Interviewer: The target is the dinitrogenase iron-molybdenum cofactor biosynthesis protein from Eggerthellaceae.

Target sequence: MRIAVASDDLNVSTNVGRCTSYMCYTVDRGVITQCQNFPNPCLPPVSTAALLHNLGVDLLLSYSLDESVRRVLQEGGVEVVTGVTGTARGAVESYLAHWLLDGEALESEGEAPEELG

Starting binder sequence: NLFRKKVEKMIKLHEKALKRVEKEIEEEGLEVEGSPLDRRKEQLIRTLAFKRWALKNENEEAFYILMEALILAAEEYEEERLNQ

Predicted starting complex, target first:
């Protein structure tokens, strides 16, 4: 799984669509195994979706994003989470922490939830 | 190597295109933020940075992925221009 963060200087960018770079994190079993930073070419929405998707990005973390752009990315195979702040790595770690809390049993092969108190 | 030479040549062509856009903006005396020419200038600047990054890191795959995305971007830009 690869998670990209719309970033300025290792932080989540507040400059929607015009961030300086994408910090791309390769995640394996909830652990970041690689980080690759690439410049943002600031392409239109369909082209951005194609770029990110073909670079292997599954998920984009961003401070905000216009709903129309989000839909274009989602149609292009890139999921989006907004409302993200702080450092780029911290944003990814926070996302993964929520993933672990919400889906810890999701790797079970269709077994019922075990939360019985 | 052939990849490096091809990329360096494309970067030079890209720089020439940027200079033409900059000259066009100066000749019109319009620095309108968000205009089609301003957006084209920004795209050229940002894509040049990506190409230089790909060359520096010897990332041939990322370079060609960008080139394909630029073809789509040209079509997107032209569609926006014609539909306004």
């Amino acid at each position: 799984m690869r998670i990209a963060v719309a970033s300025d200087d290792l932080n989540v960018s507040t400059n929607v669509g015009r961030c300086t770079s994408y910090m791309c994190y390769t995640v394996d079993r909830g652990v970041i195994t690689q980080c690759q930073n690439f410049p943002n070419p600031c392409l239109p929405p369909v082209s951005t979706a194609a770029l990110l998707h073909n670079l292997g990005v599954d998920l984009l973390l961003s401070y905000s994003l216009d709903e129309s752009v989000r839909r274009v990315l989602q149609e292009g195979g890139v999921e989006v989470v907004t409302g993200v702040t702080g450092t780029a790595r911290g944003a990814v770690e926070s996302y993964l922490a929520h993933w672990l809390l919400d889906g810890e049993a999701l790797e079970s092969e269709g077994e019922a939830p075990e939360e019985l108190g | 190597n052939l990849f490096r030479k091809k990329v360096e040549k494309m970067i030079k062509l890209h720089e020439k295109a940027l200079k033409r856009v900059e000259k066009e903006i100066e000749e019109e005396g319009l620095e309108v933020e968000g205009s089609p020419l301003d957006r084209r200038k920004e795209q050229l600047i940002r894509t040049l940075a990506f190409k230089r990054w790909a060359l520096k890191n010897e990332n041939e795959e990322a370079f060609y992925i960008l080139m394909e995305a630029l073809i789509l971007a040209a079509e997107e830009y032209e569609e926006e221009r014609l539909n306004q």

Designer: All structures and binding effects here are computed by a model rather than measured.

Interviewer: The first design edits the binder's third helix: I65->N, A73->H and E76->I. I65 rests against target L51, N54 and L55, A73 meets P44 and S47, and E76 hydrogen-bonds to V46 and S47. True or false: predicted binding changes very little.

Designer: False; it deteriorates sharply, and the model cannot place the binder reliably. Asparagine is probably too polar for the leucines, and isoleucine cannot make glutamate's side-chain hydrogen bonds, though no edit is tested alone.

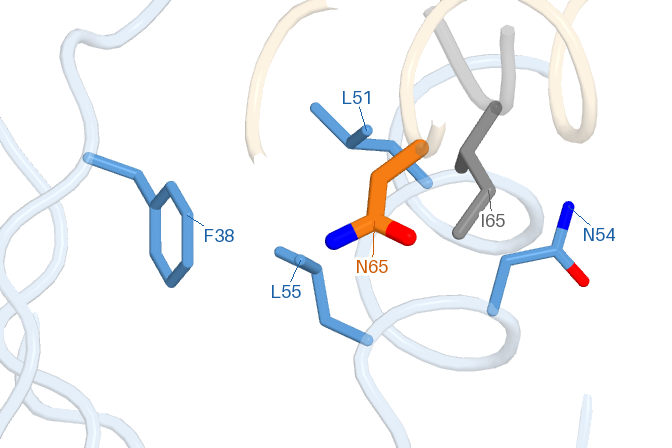
I65->N beside target L51, N54 and L55, with the old side chain gray, the new one orange and target residues blue. In every panel, a dashed line is a polar contact in that particular model; the text follows the consensus of the predictions, so the two can differ.

Interviewer: Back on the starting binder, take R46->A, N59->E, A69->G and L72->V. R46, in helix 2, hydrogen-bonds to the backbone of target R18 and C19. Loop residue N59 grazes target Q36, while A69 and L72 touch L51 and S47. Does this weaken predicted binding?

Designer: Yes, greatly, leaving no dependable pose. Three side chains shrink at once, and glycine may destabilize helix 3, but the cause remains unresolved.

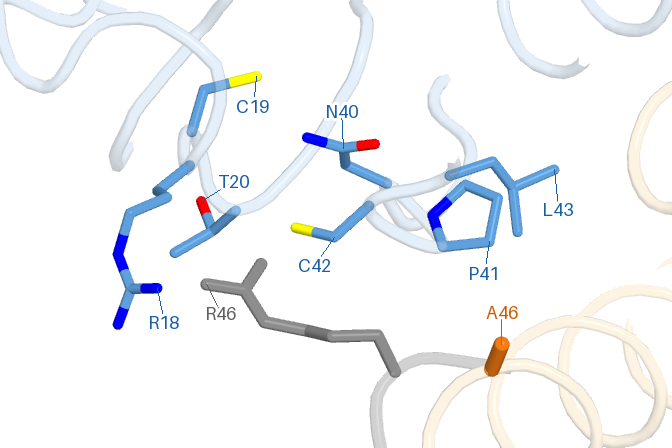
R46->A near target R18, C19 and P41, laid onto the earlier design's pose.

Interviewer: Consider E42->M and R46->G. E42 forms a salt bridge with target R18, and R46 also lies against P41 and C42. Is this a predicted improvement or a regression?

Designer: An improvement, and both edits carry forward. M42 lies against target R18 and C42, while G46 only skims P39 to P41. Binder D38 takes over the salt bridge, and A49 and F50 gain contacts with target P39 and L55. Removing the long arginine may let helix 2 settle better.

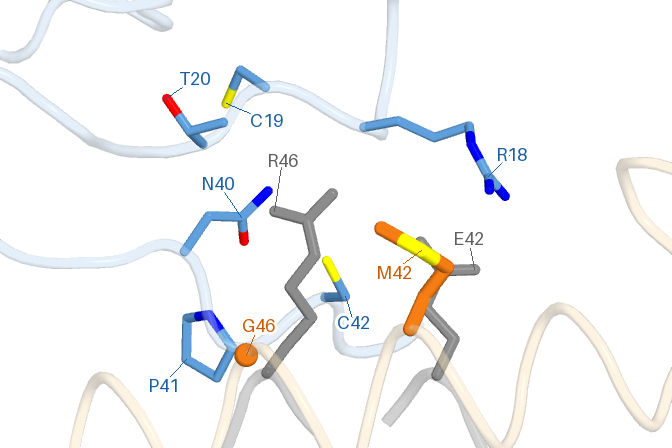
R46->G and E42->M near target R18, P41 and C42.

Interviewer: On that design, do D38->L, T47->L and Y77->H strengthen or weaken the modelled complex? D38 pairs with target R18, T47 touches P41, and Y77 touches P44.

Designer: They weaken it considerably. L38 and H77 make no lasting contact, L47 only brushes target P41 and L43, and binder M42 loses its contacts. Giving up both a charge pair and a tyrosine against proline probably contributes.

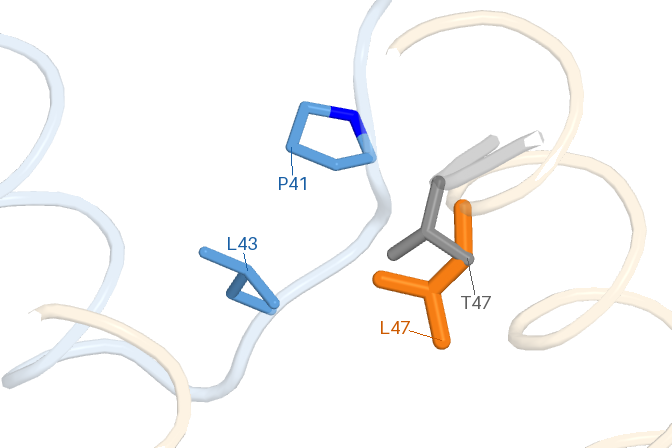
T47->L beside target P41 and L43.

Interviewer: How does a design with Q43->F, A49->K and K51->I, all in helix 2, compare with the best design so far in predicted affinity? Q43 touches target L43, A49 touches P39, and K51 has no regular partner.

Designer: It outperforms it, so all three stay. F43 keeps the contact with target L43, K49 grazes P39, and I51 makes none. Binder T47 gains a backbone hydrogen bond to target P41, and L66 reaches L43, though A69 and F50 lose some contacts. Phenylalanine plausibly suits the leucine better than glutamine does, but the credit is shared.

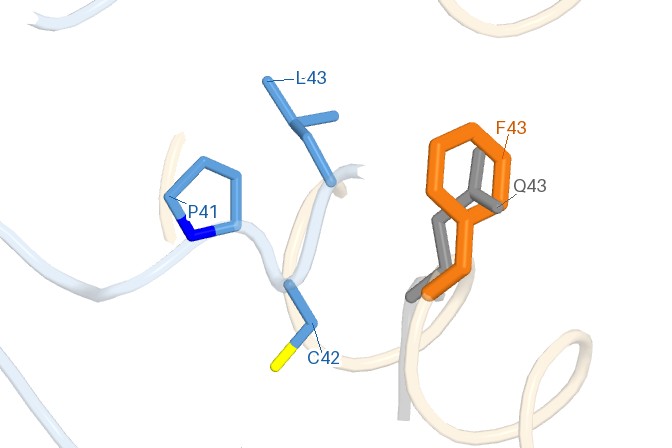
Q43->F beside target P41, C42 and L43.

Interviewer: With E76->Q and E80->A, is predicted binding tightened or loosened? E76 touches target P44 and hydrogen-bonds to the V46 and S47 backbone and the S47 side chain. E80 has no stable contact.

Designer: Much loosened, by the look of it. Q76 only touches target V46, and binder L72 and Y77 lose their contacts. Target V46 and S47 sit near the start of a helix, where exposed backbone NH groups welcome a negative charge. Neutral glutamine is probably a poor substitute.

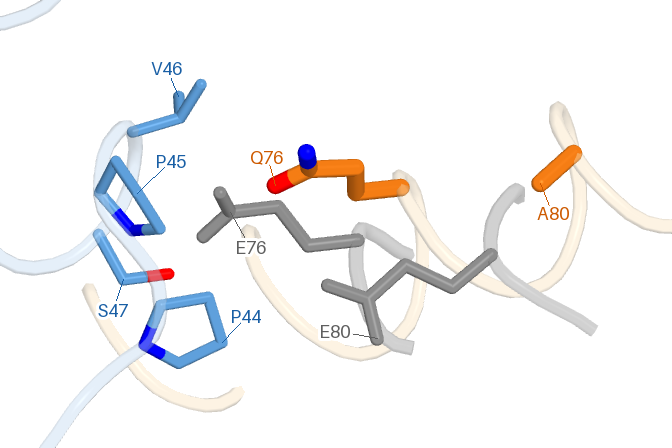
E76->Q and E80->A, with target P44, V46 and S47.

Interviewer: In the best design so far, M42 just grazes target C42, and G46 skims N40 to C42. True or false: M42->V with G46->L changes predicted binding very little.

Designer: False; it deteriorates badly. L46 does contact target P41 and C42, but V42 loses touch. Binder E33 and D38 lose their salt bridges to target R18, and T47 loses its backbone bond. Leucine may wedge the helix away.

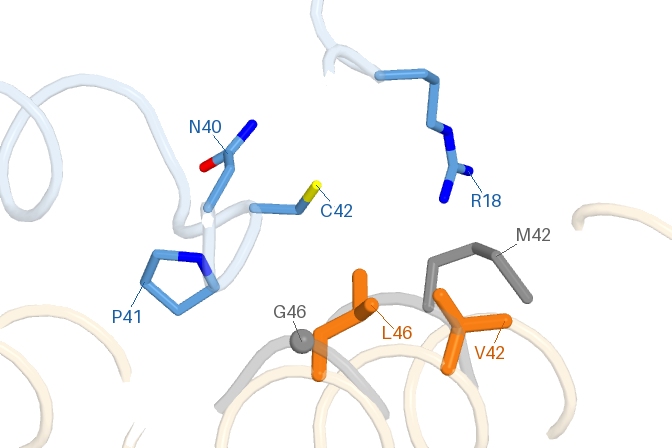
G46->L and M42->V near target R18, P41 and C42.

Interviewer: Loop residue E33 pairs with target R18, A69 lightly meets L43, S47 and L51, and E76 bonds to V46 and S47. Does combining E33->W, A69->S and E76->N weaken predicted binding?

Designer: Yes, severely, and the model finds no convincing placement. Tryptophan cannot form the salt bridge, and asparagine is shorter than glutamate and uncharged, so two polar anchors probably go together.

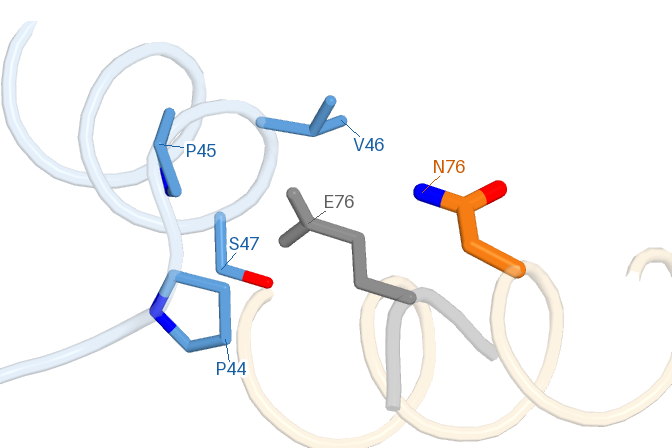
E76->N beside target P44, V46 and S47.

Interviewer: Are M42->K and I45->K a predicted improvement or a regression? M42 sits at the edge of target C42, and I45, also in helix 2, has no consistent contact.

Designer: A regression. K42 puts a positive charge near target R18, binder D38 loses its salt bridge there, and K45 finds no partner. Repulsion is a likely explanation.

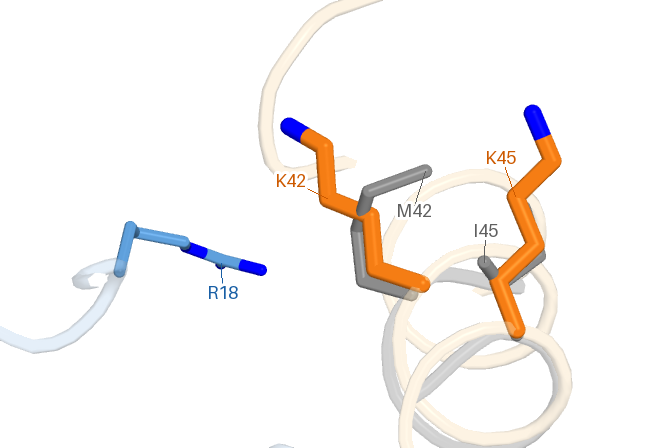
M42->K and I45->K, with target R18.

Interviewer: Now E33->K, E68->Q and L72->Y. E33 pairs with target R18, E68 grazes N54, and L72 rests on S47. Do they strengthen or weaken the modelled complex?

Designer: They weaken it greatly. Y72 spreads across target V46, S47 and A50, but Q68 loses contact and K33 hardly reaches R18. Reversing that charge may cost more than any added packing supplies.

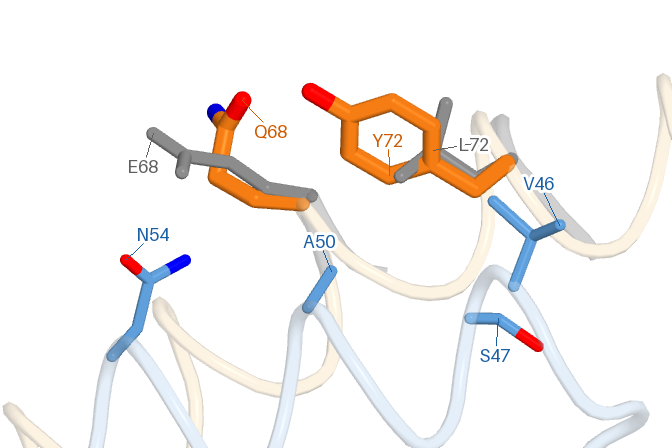
L72->Y and E68->Q near target V46, S47, A50 and N54.

Interviewer: L66, in helix 3, lies against target P41 and L43, and E76 caps the helix at V46 and S47. How does L66->I with E76->M compare with the best design so far in predicted affinity?

Designer: It falls far short, with no trustworthy pose. Methionine cannot reproduce glutamate's hydrogen bonding, and isoleucine, branching closer to the backbone, may fit less well than leucine.

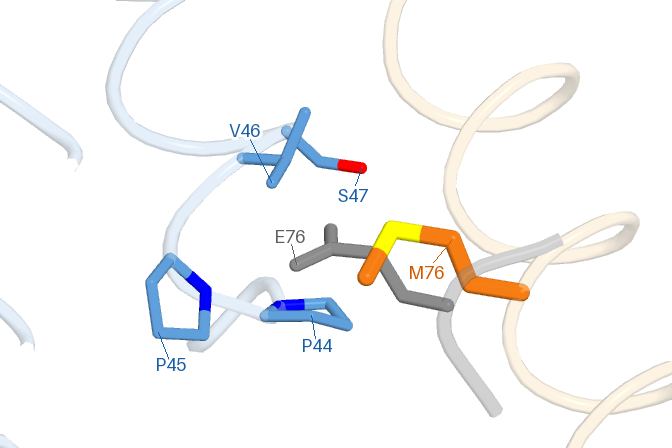
E76->M beside target P44, V46 and S47.

Interviewer: With F43->I, F50->G, N59->H and I65->F, is predicted binding tightened or loosened? F43 touches target L43, and F50 covers F38, P39, P41 and L51. N59 brushes Q36, and I65 meets L51, N54 and L55.

Designer: Loosened a great deal, it seems, and the binder's position becomes uncertain. Glycine removes a ring from the middle of the hydrophobic patch, and F65 may crowd its neighbors, but the effects cannot be separated.

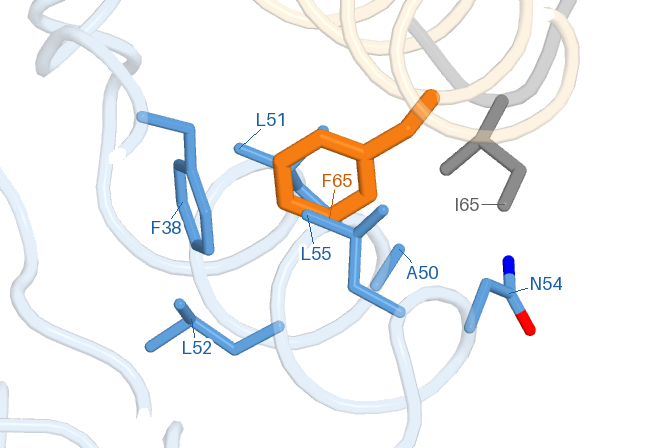
I65->F near target L51, N54 and L55, laid onto the earlier design's pose.

Interviewer: Take I65->V, L66->Y and E80->D. I65 sits against target L51, N54 and L55, L66 against P41 and L43, and E80 has no partner. True or false: predicted binding changes very little.

Designer: False; it drops steeply, and no reliable arrangement emerges. Valine may leave a gap while tyrosine overfills the adjacent space, suggesting that shape matters as well as hydrophobicity.

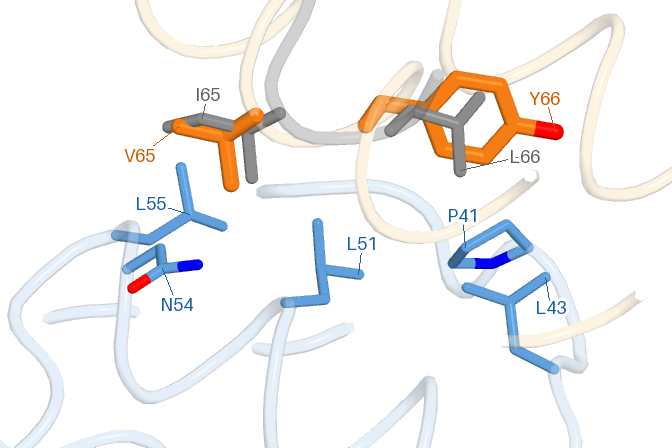
L66->Y and I65->V near target P41, L43, L51 and L55.

Interviewer: L72 touches target S47, while E80 stays clear of the target. Does L72->I with E80->L weaken predicted binding?

Designer: Yes, it does. I72 touches target V46 and S47, and L80 touches nothing consistently. Binder T47 loses its backbone bond to target P41, and L66 loses L43. A small shift in seating could be responsible, though the local contacts don't explain it.

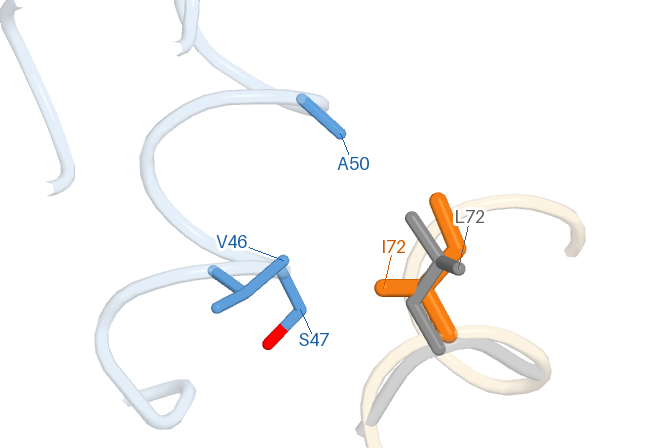
L72->I beside target V46, S47 and A50.

Interviewer: Are E33->M, L66->R and E80->R a predicted improvement or a regression? E33 pairs with target R18, L66 touches P41 and L43, and E80 makes no regular contact.

Designer: A large regression, without a credible pose. Methionine gives up the charge pair, and arginine at 66 brings a charge to a nonpolar patch. Either could be costly.

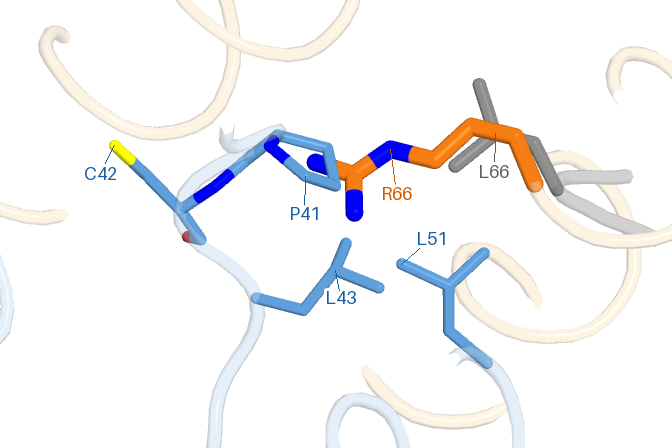
L66->R near target P41, L43 and L51, laid onto the earlier design's pose.

Interviewer: Consider K6->E, L13->I, R20->E and Y77->W. The first three are in helix 1, without lasting target contacts, and Y77 rests on target P44. Do they strengthen or weaken the modelled complex?

Designer: They strengthen it, and all four carry forward. W77 stays on target P44, and helix 1 stays out of contact. Binder K49 and F50 gain contacts with target P39 and L55, L66 loses L43, and T47 now bonds to the P41 backbone through its side chain. The broader ring may cover proline better, but the other edits could contribute too.

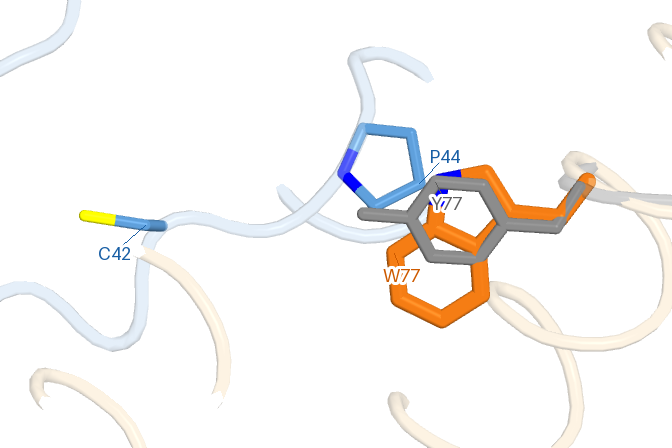
Y77->W beside target C42 and P44.

Interviewer: From there, how does L66->Q with A73->V compare with the best design so far in predicted affinity? L66 touches target P41, and A73 touches P44.

Designer: It falls far short, and the model cannot settle on a placement. Glutamine probably suits the nonpolar proline poorly, and valine may be too bulky where alanine fits.

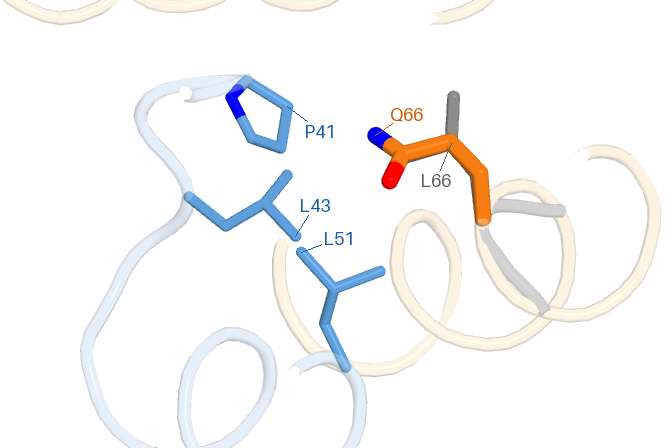
L66->Q near target P41, L43 and L51, laid onto the earlier design's pose.

Interviewer: Which design comes out best overall?

Designer: The one combining K6->E, L13->I, R20->E, E42->M, Q43->F, R46->G, A49->K, K51->I and Y77->W. Its predicted binding is far better than the starting binder's, and the model is confident in its interface.

Final binder sequence: NLFRKEVEKMIKIHEKALKEVEKEIEEEGLEVEGSPLDRRKMFLIGTLKFIRWALKNENEEAFYILMEALILAAEEWEEERLNQ

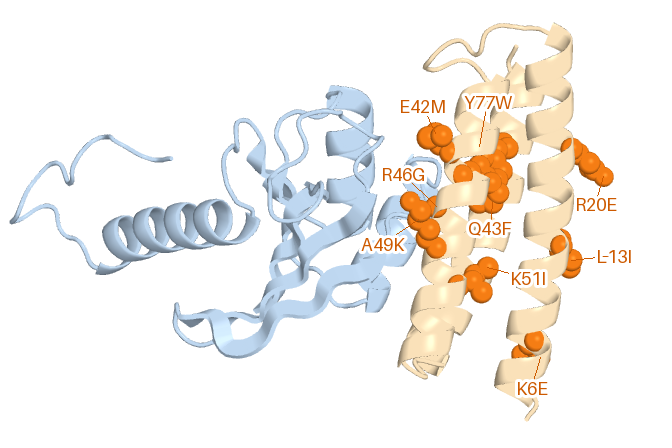
The final complex, with the target pale blue, the binder pale orange and side chains that differ from the start as orange spheres.

Interviewer: What does this target want from a binder?

Designer: The predictions favor a fitted hydrophobic surface flanked by acidic residues. Binder F50 and W53 cover target F38 and P39, with W53 also bonding to the N37 backbone. F43 meets target L43, and W77 meets P44. Medium aliphatic side chains suit binder positions 65, 66 and 72, and small ones seem to suit 46 and 73. Binder M42 lies against target R18 and C42, and T47 bonds to the P41 backbone.

On one flank, binder E33 and D38 pair with target R18. On the other, binder E76 caps the helix at target V46 and S47. Every design replacing it has much weaker predicted binding, although each carries other edits too.

The predictions argue against positive charge near target R18, losing those acidic anchors, polar or oversized residues at binder positions 65 and 66, and bulk at 46. Extra local contact is a poor guide when it costs hydrogen bonds or salt bridges elsewhere.